# Fitting a minibinder to the helices of a DUF4351 protein

The site on this target, a DUF4351 domain-containing protein from Cyanophyceae, posed a problem of mixed chemistry. Its helices presented leucines among polar glutamines, with a cluster of acidic side chains and a pair of arginines nearby. A binder had to cover the greasy surface without stranding the charges beside it.

Target sequence: MVVLRESPWYQEILKEGLQQGLQQGLQQGQMQIVMRQLSRRLGEIPLDLRQQIEGLSEAEIDELLEASLTRFESLQDLRTWLTQANR

Starting binder, 83 residues: SREEATQAFIEKLADAGVKEGEEIMKKYGLPPLTEAEKKQIRDALIEGLSKLAKKFPGISDKVLKRAAKILLLVILWIIVENN

In silico complex, binder last:
């Protein structure tokens, strides 16, 4: 049904997230991808949550991306998750 | 050649990515990936990593490995959203 490599979403991540991020630094590209994926599901991410996400380690970012596969139906879900990660 | 070695590494990363994707789906109690989905993941990883390697000659194995993980997670998102 959907060919993944032709998905506009996949192409956006590849070009704007990874290709542009490699020119600026892979951490910046990863962060752009995280914010786009969360915004797609939750709408605009408030500054306080964005700042908390920007403080996460690489491993914590991976956990956030994995958790977002099934979680985060609301900004409160994301806020709760980030509170636990900061512990 | 260097290009052949890079492509072989990309294919290795794609195979590992399919296996990791299966483990992530299991970890979160999501439906197992079908054989069609596994093929699409592999093909998408190979295509995406190959485009990165062409745009950035000399890209390191470490950067390709990290890019493979990021692409995998996005691909799984797309699969989950479309199911």
């Amino acid at each position: 049904m959907v060919v993944l490599r032709e998905s506009p979403w996949y192409q956006e991540i590849l070009k704007e997230g990874l290709q542009q991020g490699l020119q600026q630094g892979l951490q910046q590209g990863q962060m752009q991808i995280v914010m786009r994926q969360l915004s797609r599901r939750l709408g605009e991410i408030p500054l306080d949550l964005r700042q908390q996400i920007e403080g996460l380690s690489e491993a914590e970012i991976d956990e956030l991306l994995e958790a977002s596969l099934t979680r985060f139906e609301s900004l409160q879900d994301l806020r709760t998750w980030l509170t636990q990660a900061n512990r | 050649s260097r290009e052949e070695a890079t492509q072989a590494f990309i294919e290795k990363l794609a195979d590992a990515g399919v296996k990791e994707g299966e483990e992530i789906m299991k970890k979160y109690g999501l439906p197992p990936l079908t054989e069609a989905e596994k093929k699409q993941i592999r093909d998408a990883l190979i295509e995406g990593l190959s485009k990165l390697a062409k745009k950035f000659p000399g890209i390191s194995d470490k950067v390709l490995k990290r890019a493979a993980k990021i692409l995998l997670l996005v691909i799984l998102w797309i699969i989950v959203e479309n199911n």

Every structure and binding verdict here came from a prediction of the interface, and none from measurement. Each mutant was compared with the parent sequence, meaning the best design up to that point.

## 1. W77E

Binder W77, in helix 3, lay against target W9, Q37 and R41. With glutamate there, predicted binding was essentially unchanged, and the parent stayed. E77 formed a salt bridge with target R41, while binder E81 switched from that arginine to target R40. The new charge pairing may have offset the lost aromatic surface.

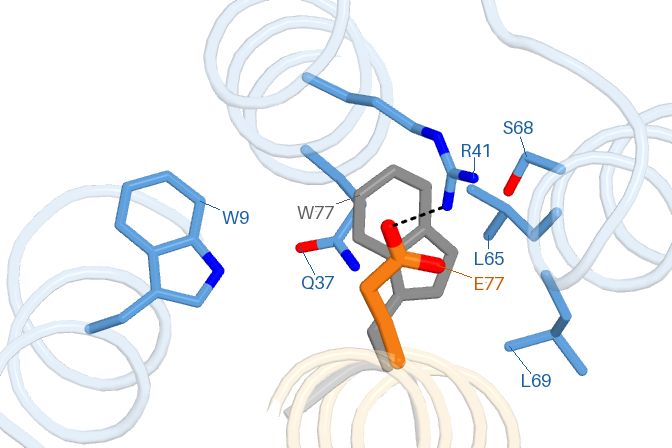
W77E near target W9, Q37 and R41, with the old side chain gray, the new one orange and target residues blue. Each close-up shows one of several predicted models, with close polar atoms joined by dashes; the description keeps to bonds found in a majority of the models.

## 2. Y28L

In helix 1, binder Y28 rested on target E66, A67 and T70. The calculation disfavored leucine. It reached target L69 and T70 but left E66, which also lost its salt bridge to binder K69. A purely nonpolar side chain was probably a poor partner for this acidic edge.

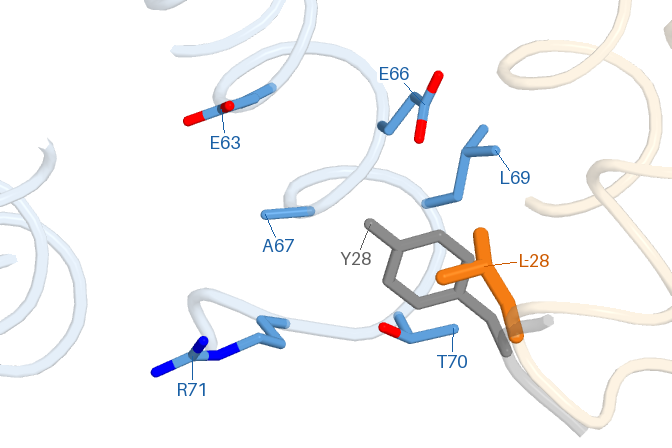
Y28L with target E66, A67, L69 and T70.

## 3. L52E, R66D and L73W

Binder L52, in helix 2, touched target L14, L18, Q19 and L22. In helix 3, binder R66 paired with target E58 and D62, and binder L73 met target L65 and E66. Together, the mutations were predicted to diminish binding sharply, and no reliable pose emerged. Charge among leucines, acid facing acid and added bulk were all plausible causes.

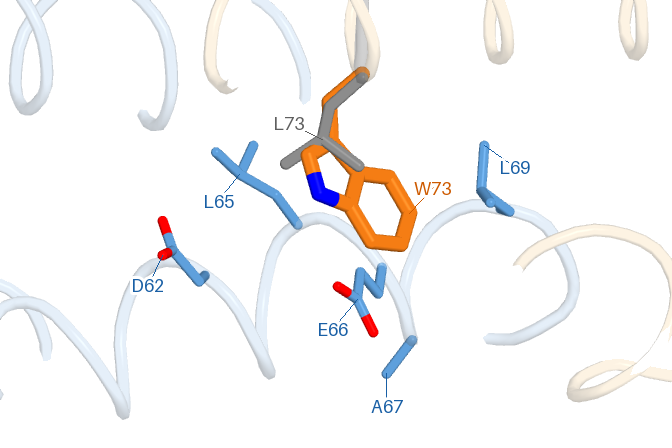
L73W overlaid on the parent's pose, near target D62, L65 and E66.

## 4. E47R

Binder E47, in helix 2, made a salt bridge with target R5. Reversing its charge left the calculation indifferent, so the parent was retained. R47 still lay against target R5 despite the like charges, suggesting that the original pairing contributed little.

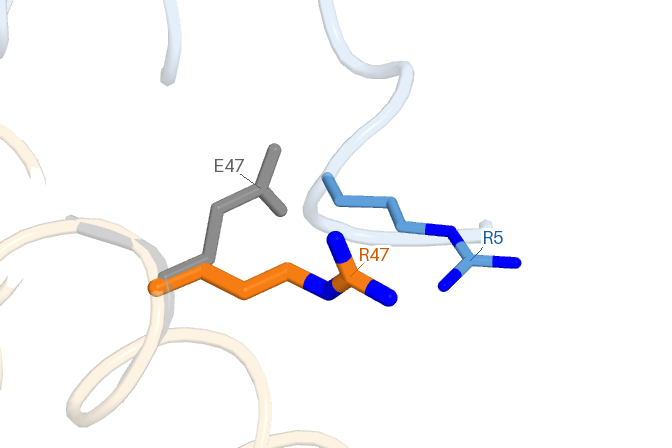
E47R beside target R5.

## 5. F56Q, I70D and I78Y

Binder F56, in the loop before helix 3, covered target Q19, L22 and Q23. Within that helix, I70 touched target L18, Q30 and I33, and I78 touched target L4, W9 and Y10. This mutant was strongly disfavored and could not be placed with confidence. Making hydrophobic contacts more polar probably hurt, though no single mutation could be blamed.

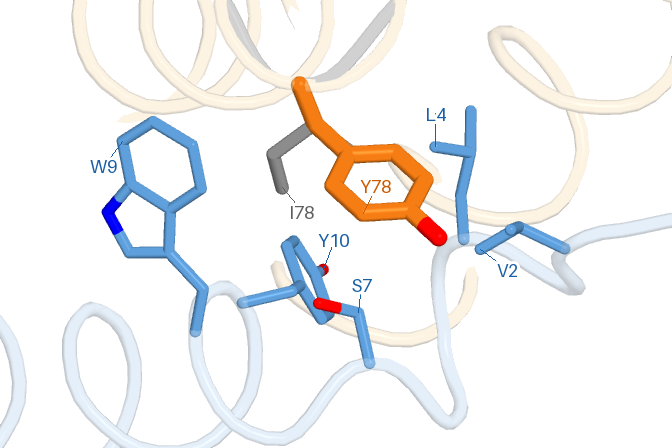
I78Y overlaid on the parent's pose, near target L4, W9 and Y10.

## 6. L73W

This time binder L73, which sat against target L65 and E66, was changed alone. Tryptophan was predicted to diminish binding greatly and left the pose uncertain. The indole was probably too large for the space between the helices, and it could by itself have accounted for mutant 3.

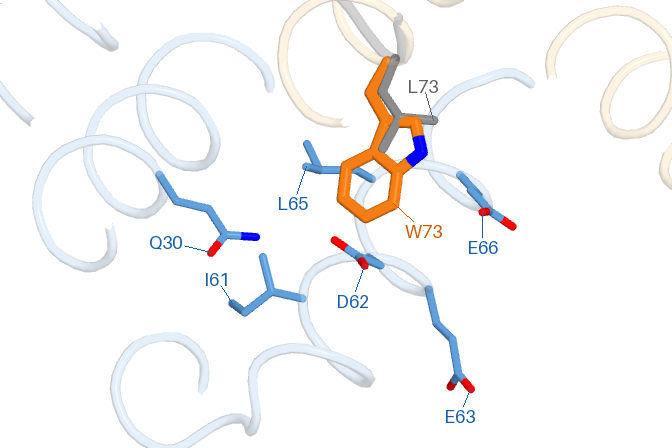
L73W overlaid on the parent's pose, among target D62, L65 and E66.

## 7. R66E

Besides its salt bridges to target E58 and D62, binder R66 hydrogen-bonded to target Q30 and leaned on target L26. The calculation heavily disfavored glutamate and gave no trustworthy complex. Replacing attraction with repulsion at the acidic cluster was the likely cause.

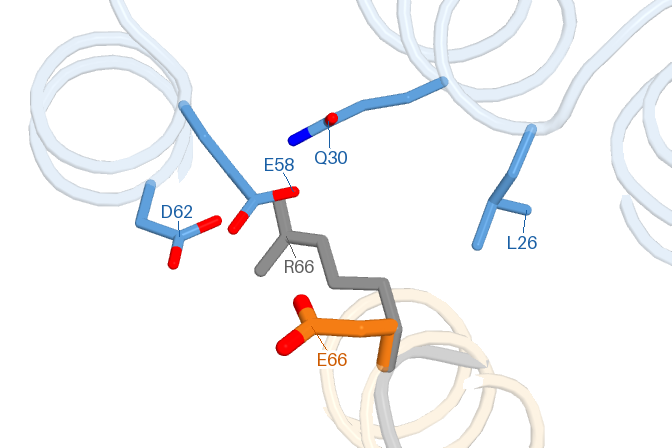
R66E overlaid on the parent's pose, with target L26, Q30, E58 and D62.

## 8. L30V

Binder L30, in the loop after helix 1, only grazed target L69 and T70. Valine made no appreciable difference to predicted binding and was not carried forward. It had no persistent target contact, although binder V80 now reached target L69. There seemed to be little to lose at this position in the starting pose.

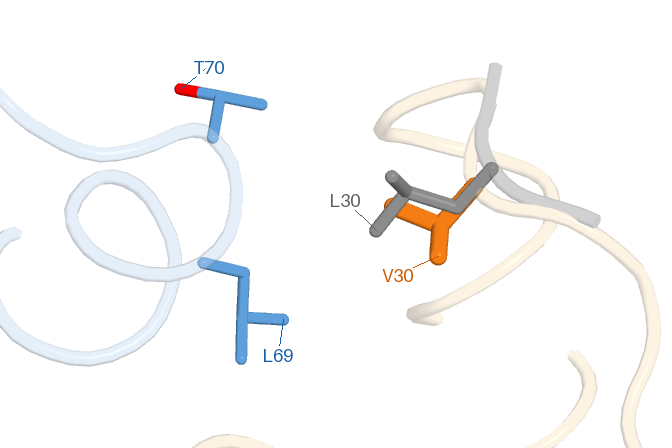
L30V near target L69 and T70.

## 9. K69N

From helix 3, binder K69 formed a salt bridge with target E66. Asparagine was predicted to diminish binding, and the mutant's placement was uncertain. A short, neutral amide presumably could not replace lysine's reach and charge in this parent.

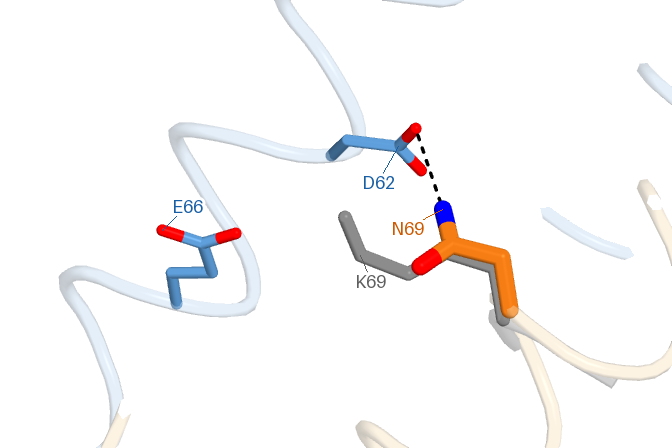
K69N near target D62 and E66.

## 10. D43E, V63I and I75R

Binder D43, in helix 2, paired with target R5. In helix 3, V63 brushed target L22 and L26, and I75 touched target Y10. The calculation favored the combination, which became the parent sequence.

The pose shifted. Neither E43 nor R75 held a steady target contact, and binder Q40 let go of target L4. Meanwhile, binder I63 settled against target L22 and Q23, binder I59 joined it on L22, and the backbone of binder G58 and S60 hydrogen-bonded to target Q19. Better seating on the glutamine-rich helix may have explained the gain, but the mutations' separate contributions were unresolved.

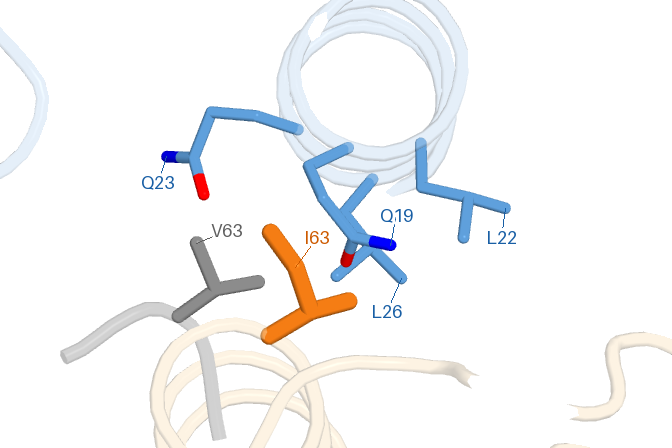
V63I with target Q19, L22, Q23 and L26.

## 11. F56Q

In the new parent, binder F56 covered target L18 and L22. Glutamine was predicted to diminish binding severely. The pose moved again, leaving Q56 only glancing contact with target L22 and Q23, and the neighboring loop lost its hold on target Q19 and L22. The phenyl ring had apparently anchored that loop on the leucines.

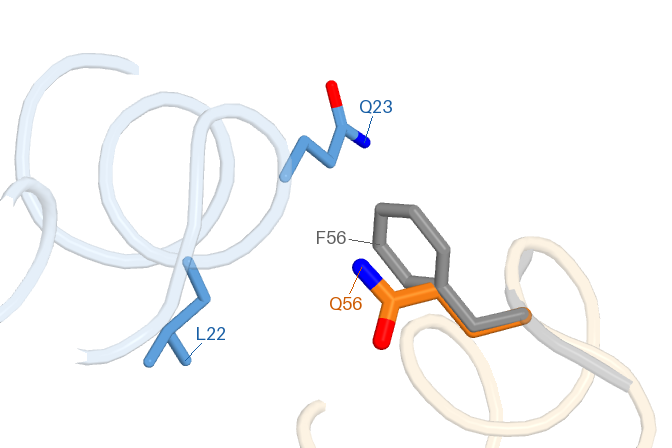
F56Q near target L22 and Q23, with the parent binder overlaid on the mutant's pose.

## 12. R66W

Binder R66 still engaged target L26, Q30, E58 and D62 after the shift in mutant 10. Tryptophan was strongly disfavored, with no dependable pose. A rigid, neutral ring could offer hydrophobic surface but presumably nothing to satisfy the carboxylates.

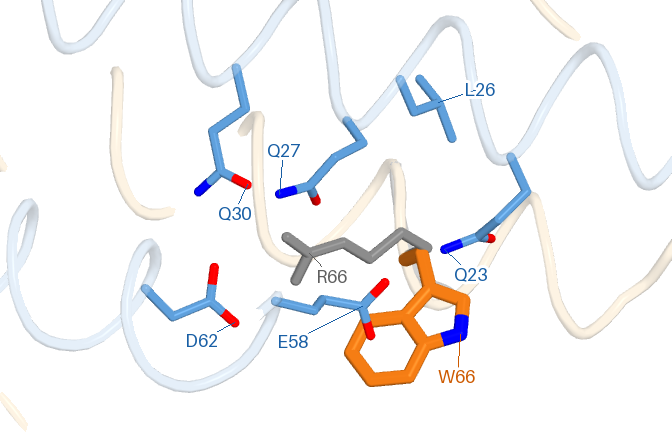
R66W overlaid on the parent's pose, with target L26, Q30, E58 and D62.

## 13. R66K

Lysine preserved the charge with which binder R66 bridged target E58 and D62. This mutation was predicted to diminish binding, though less than tryptophan had. K66 kept target L26, Q30 and E58 and added a hydrogen bond to target Q27, but lost D62, as did binder K69 and L73. Arginine's broad guanidinium group seemed better able to span the acids than a single amine.

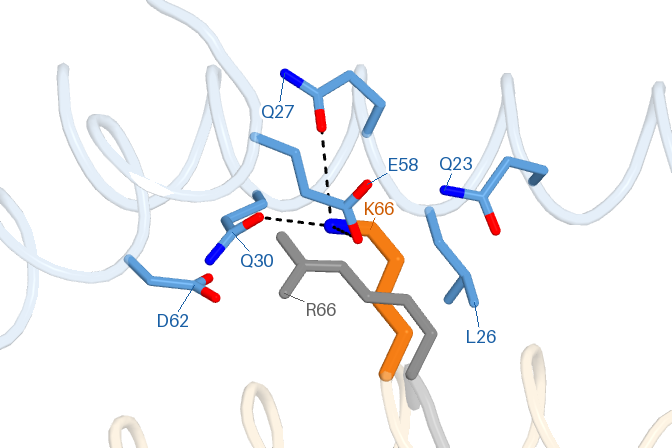
R66K with target Q27, Q30, E58 and D62.

## 14. Y28R

Binder Y28 now hydrogen-bonded to target E66 while still touching target A67 and T70. Arginine was predicted to boost binding, and this mutant became the parent. R28 formed salt bridges with target E63 and E66 and stayed against A67, while binder K69 gave up its bridge to E66. A long cation probably suited this acidic edge better than tyrosine or leucine had.

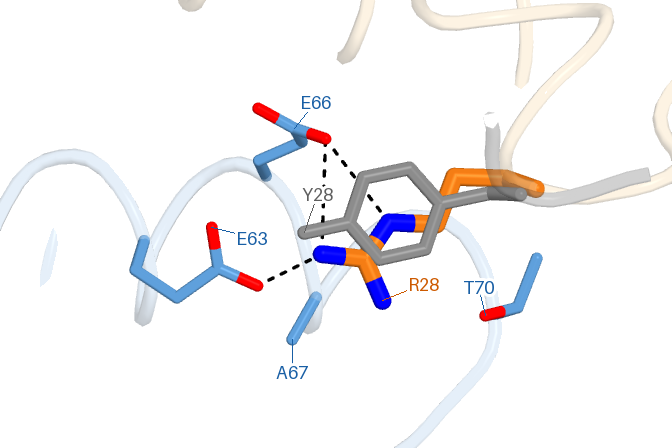
Y28R with target E63, E66, A67 and T70.

## 15. R28H, K69H and W77L

In this parent, binder R28 paired with target E63 and E66, binder K69 skimmed target D62, and binder W77 lay on target Q37 and L69. The calculation disfavored the triple mutant. H28 kept a hydrogen bond to target E66 but no salt bridge, H69 remained marginal, and L77 added contact with target L65 and S68. The lost charge pairing at position 28 was a plausible cause, though it was not isolated.

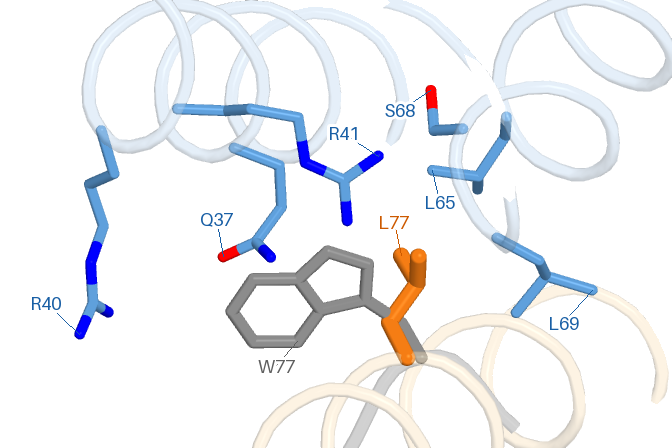
W77L with target Q37, L65, S68 and L69.

## 16. R28E

Here the charge of binder R28, the partner of target E63 and E66, was reversed. Predicted binding diminished. E28 found a hydrogen bond to target T70 and a salt bridge to target R71, and binder K69 regained target E66. These apparently did not make up for losing the arginine's pairings and placing an acid beside E66.

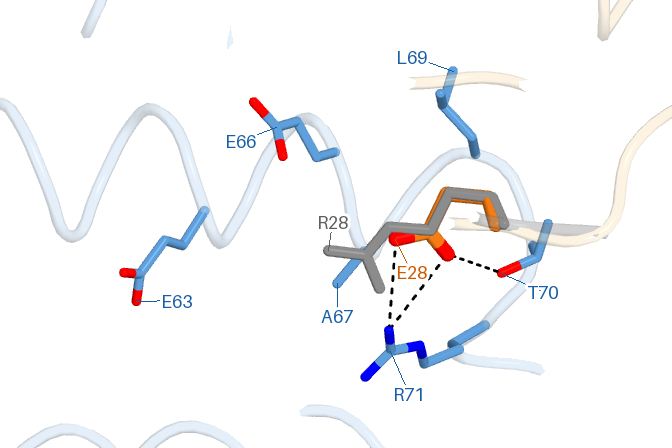
R28E with target E63, E66, T70 and R71.

## 17. W77L

Binder W77, lying on target Q37 and L69, was next changed to leucine on its own. The mutation was favored by the calculation and joined the parent sequence. L77 kept those contacts and also reached target L65, suggesting that a smaller aliphatic group nested better among the leucines. This pointed to one or both histidines as the liability in mutant 15.

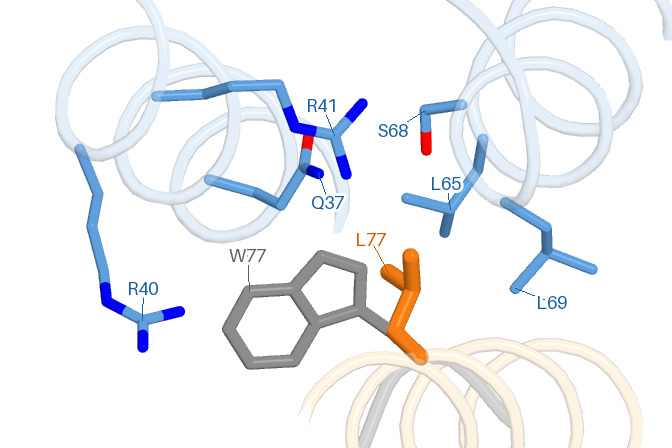
W77L with target Q37, L65 and L69.

## 18. V80L

Near the end of helix 3, binder V80 touched target L69. Leucine was predicted to diminish binding substantially, and the parent stayed. L80 still met target L69, but binder L30 lost that residue and binder L73 lost target D62. Crowding was possible, although these modest changes did not explain so large a penalty.

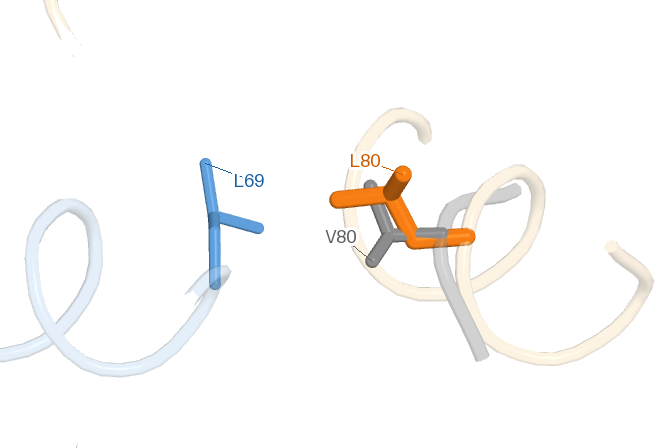
V80L beside target L69.

## 19. I24V, A67V and L76M

Binder I24, in helix 1, touched target E66, while A67 and L76 in helix 3 touched target L26 and L69, respectively. The calculation strongly disfavored this mutant and found no convincing pose. All the replacements were hydrophobic, so shape was the likelier problem, but the responsible position remained unknown.

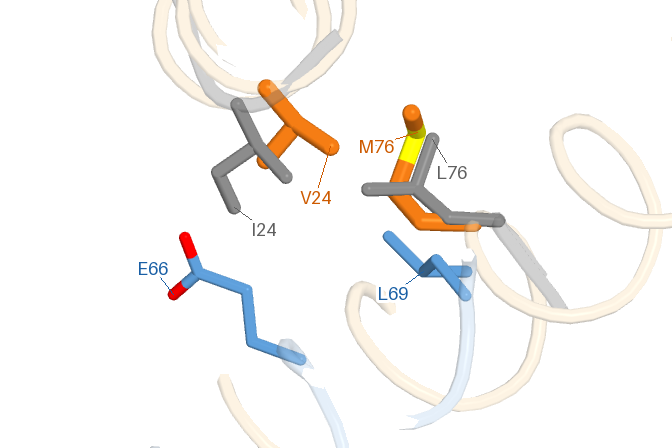
I24V and L76M overlaid on the parent's pose, near target E66 and L69.

## The resulting design

The best design was mutant 17, carrying Y28R, D43E, V63I, I75R and W77L. Its modelled interface was confident, and the calculation favored it far above the starting binder.

Final sequence: SREEATQAFIEKLADAGVKEGEEIMKKRGLPPLTEAEKKQIREALIEGLSKLAKKFPGISDKILKRAAKILLLVRLLIIVENN

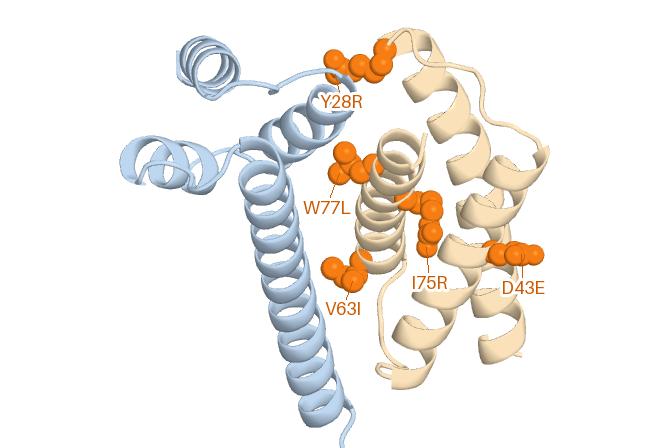
The whole final complex, with the target pale blue, the binder pale orange and side chains that differ from the start as orange spheres.

## What this target wants from a binder

The predictions favored arginine facing the target's acids: at binder position 66 for target E58 and D62, and at position 28 for target E63 and E66. Even lysine fell short at 66, and an acid was disfavored at either position.

On the hydrophobic surface, they favored phenylalanine at binder position 56 over target L18 and L22, supported in the model by binder I59, I63 and the loop's hydrogen bonds to target Q19. Around target L65 and L69, they preferred modest aliphatic side chains, with leucine at binder positions 73 and 77 and valine at 80.

The changes to avoid, by these predictions, were glutamine at 56, added bulk at 73 or 80, and loss of either arginine. Binder positions 30 and 47 tolerated the mutations tried, although only the starting design was tested there.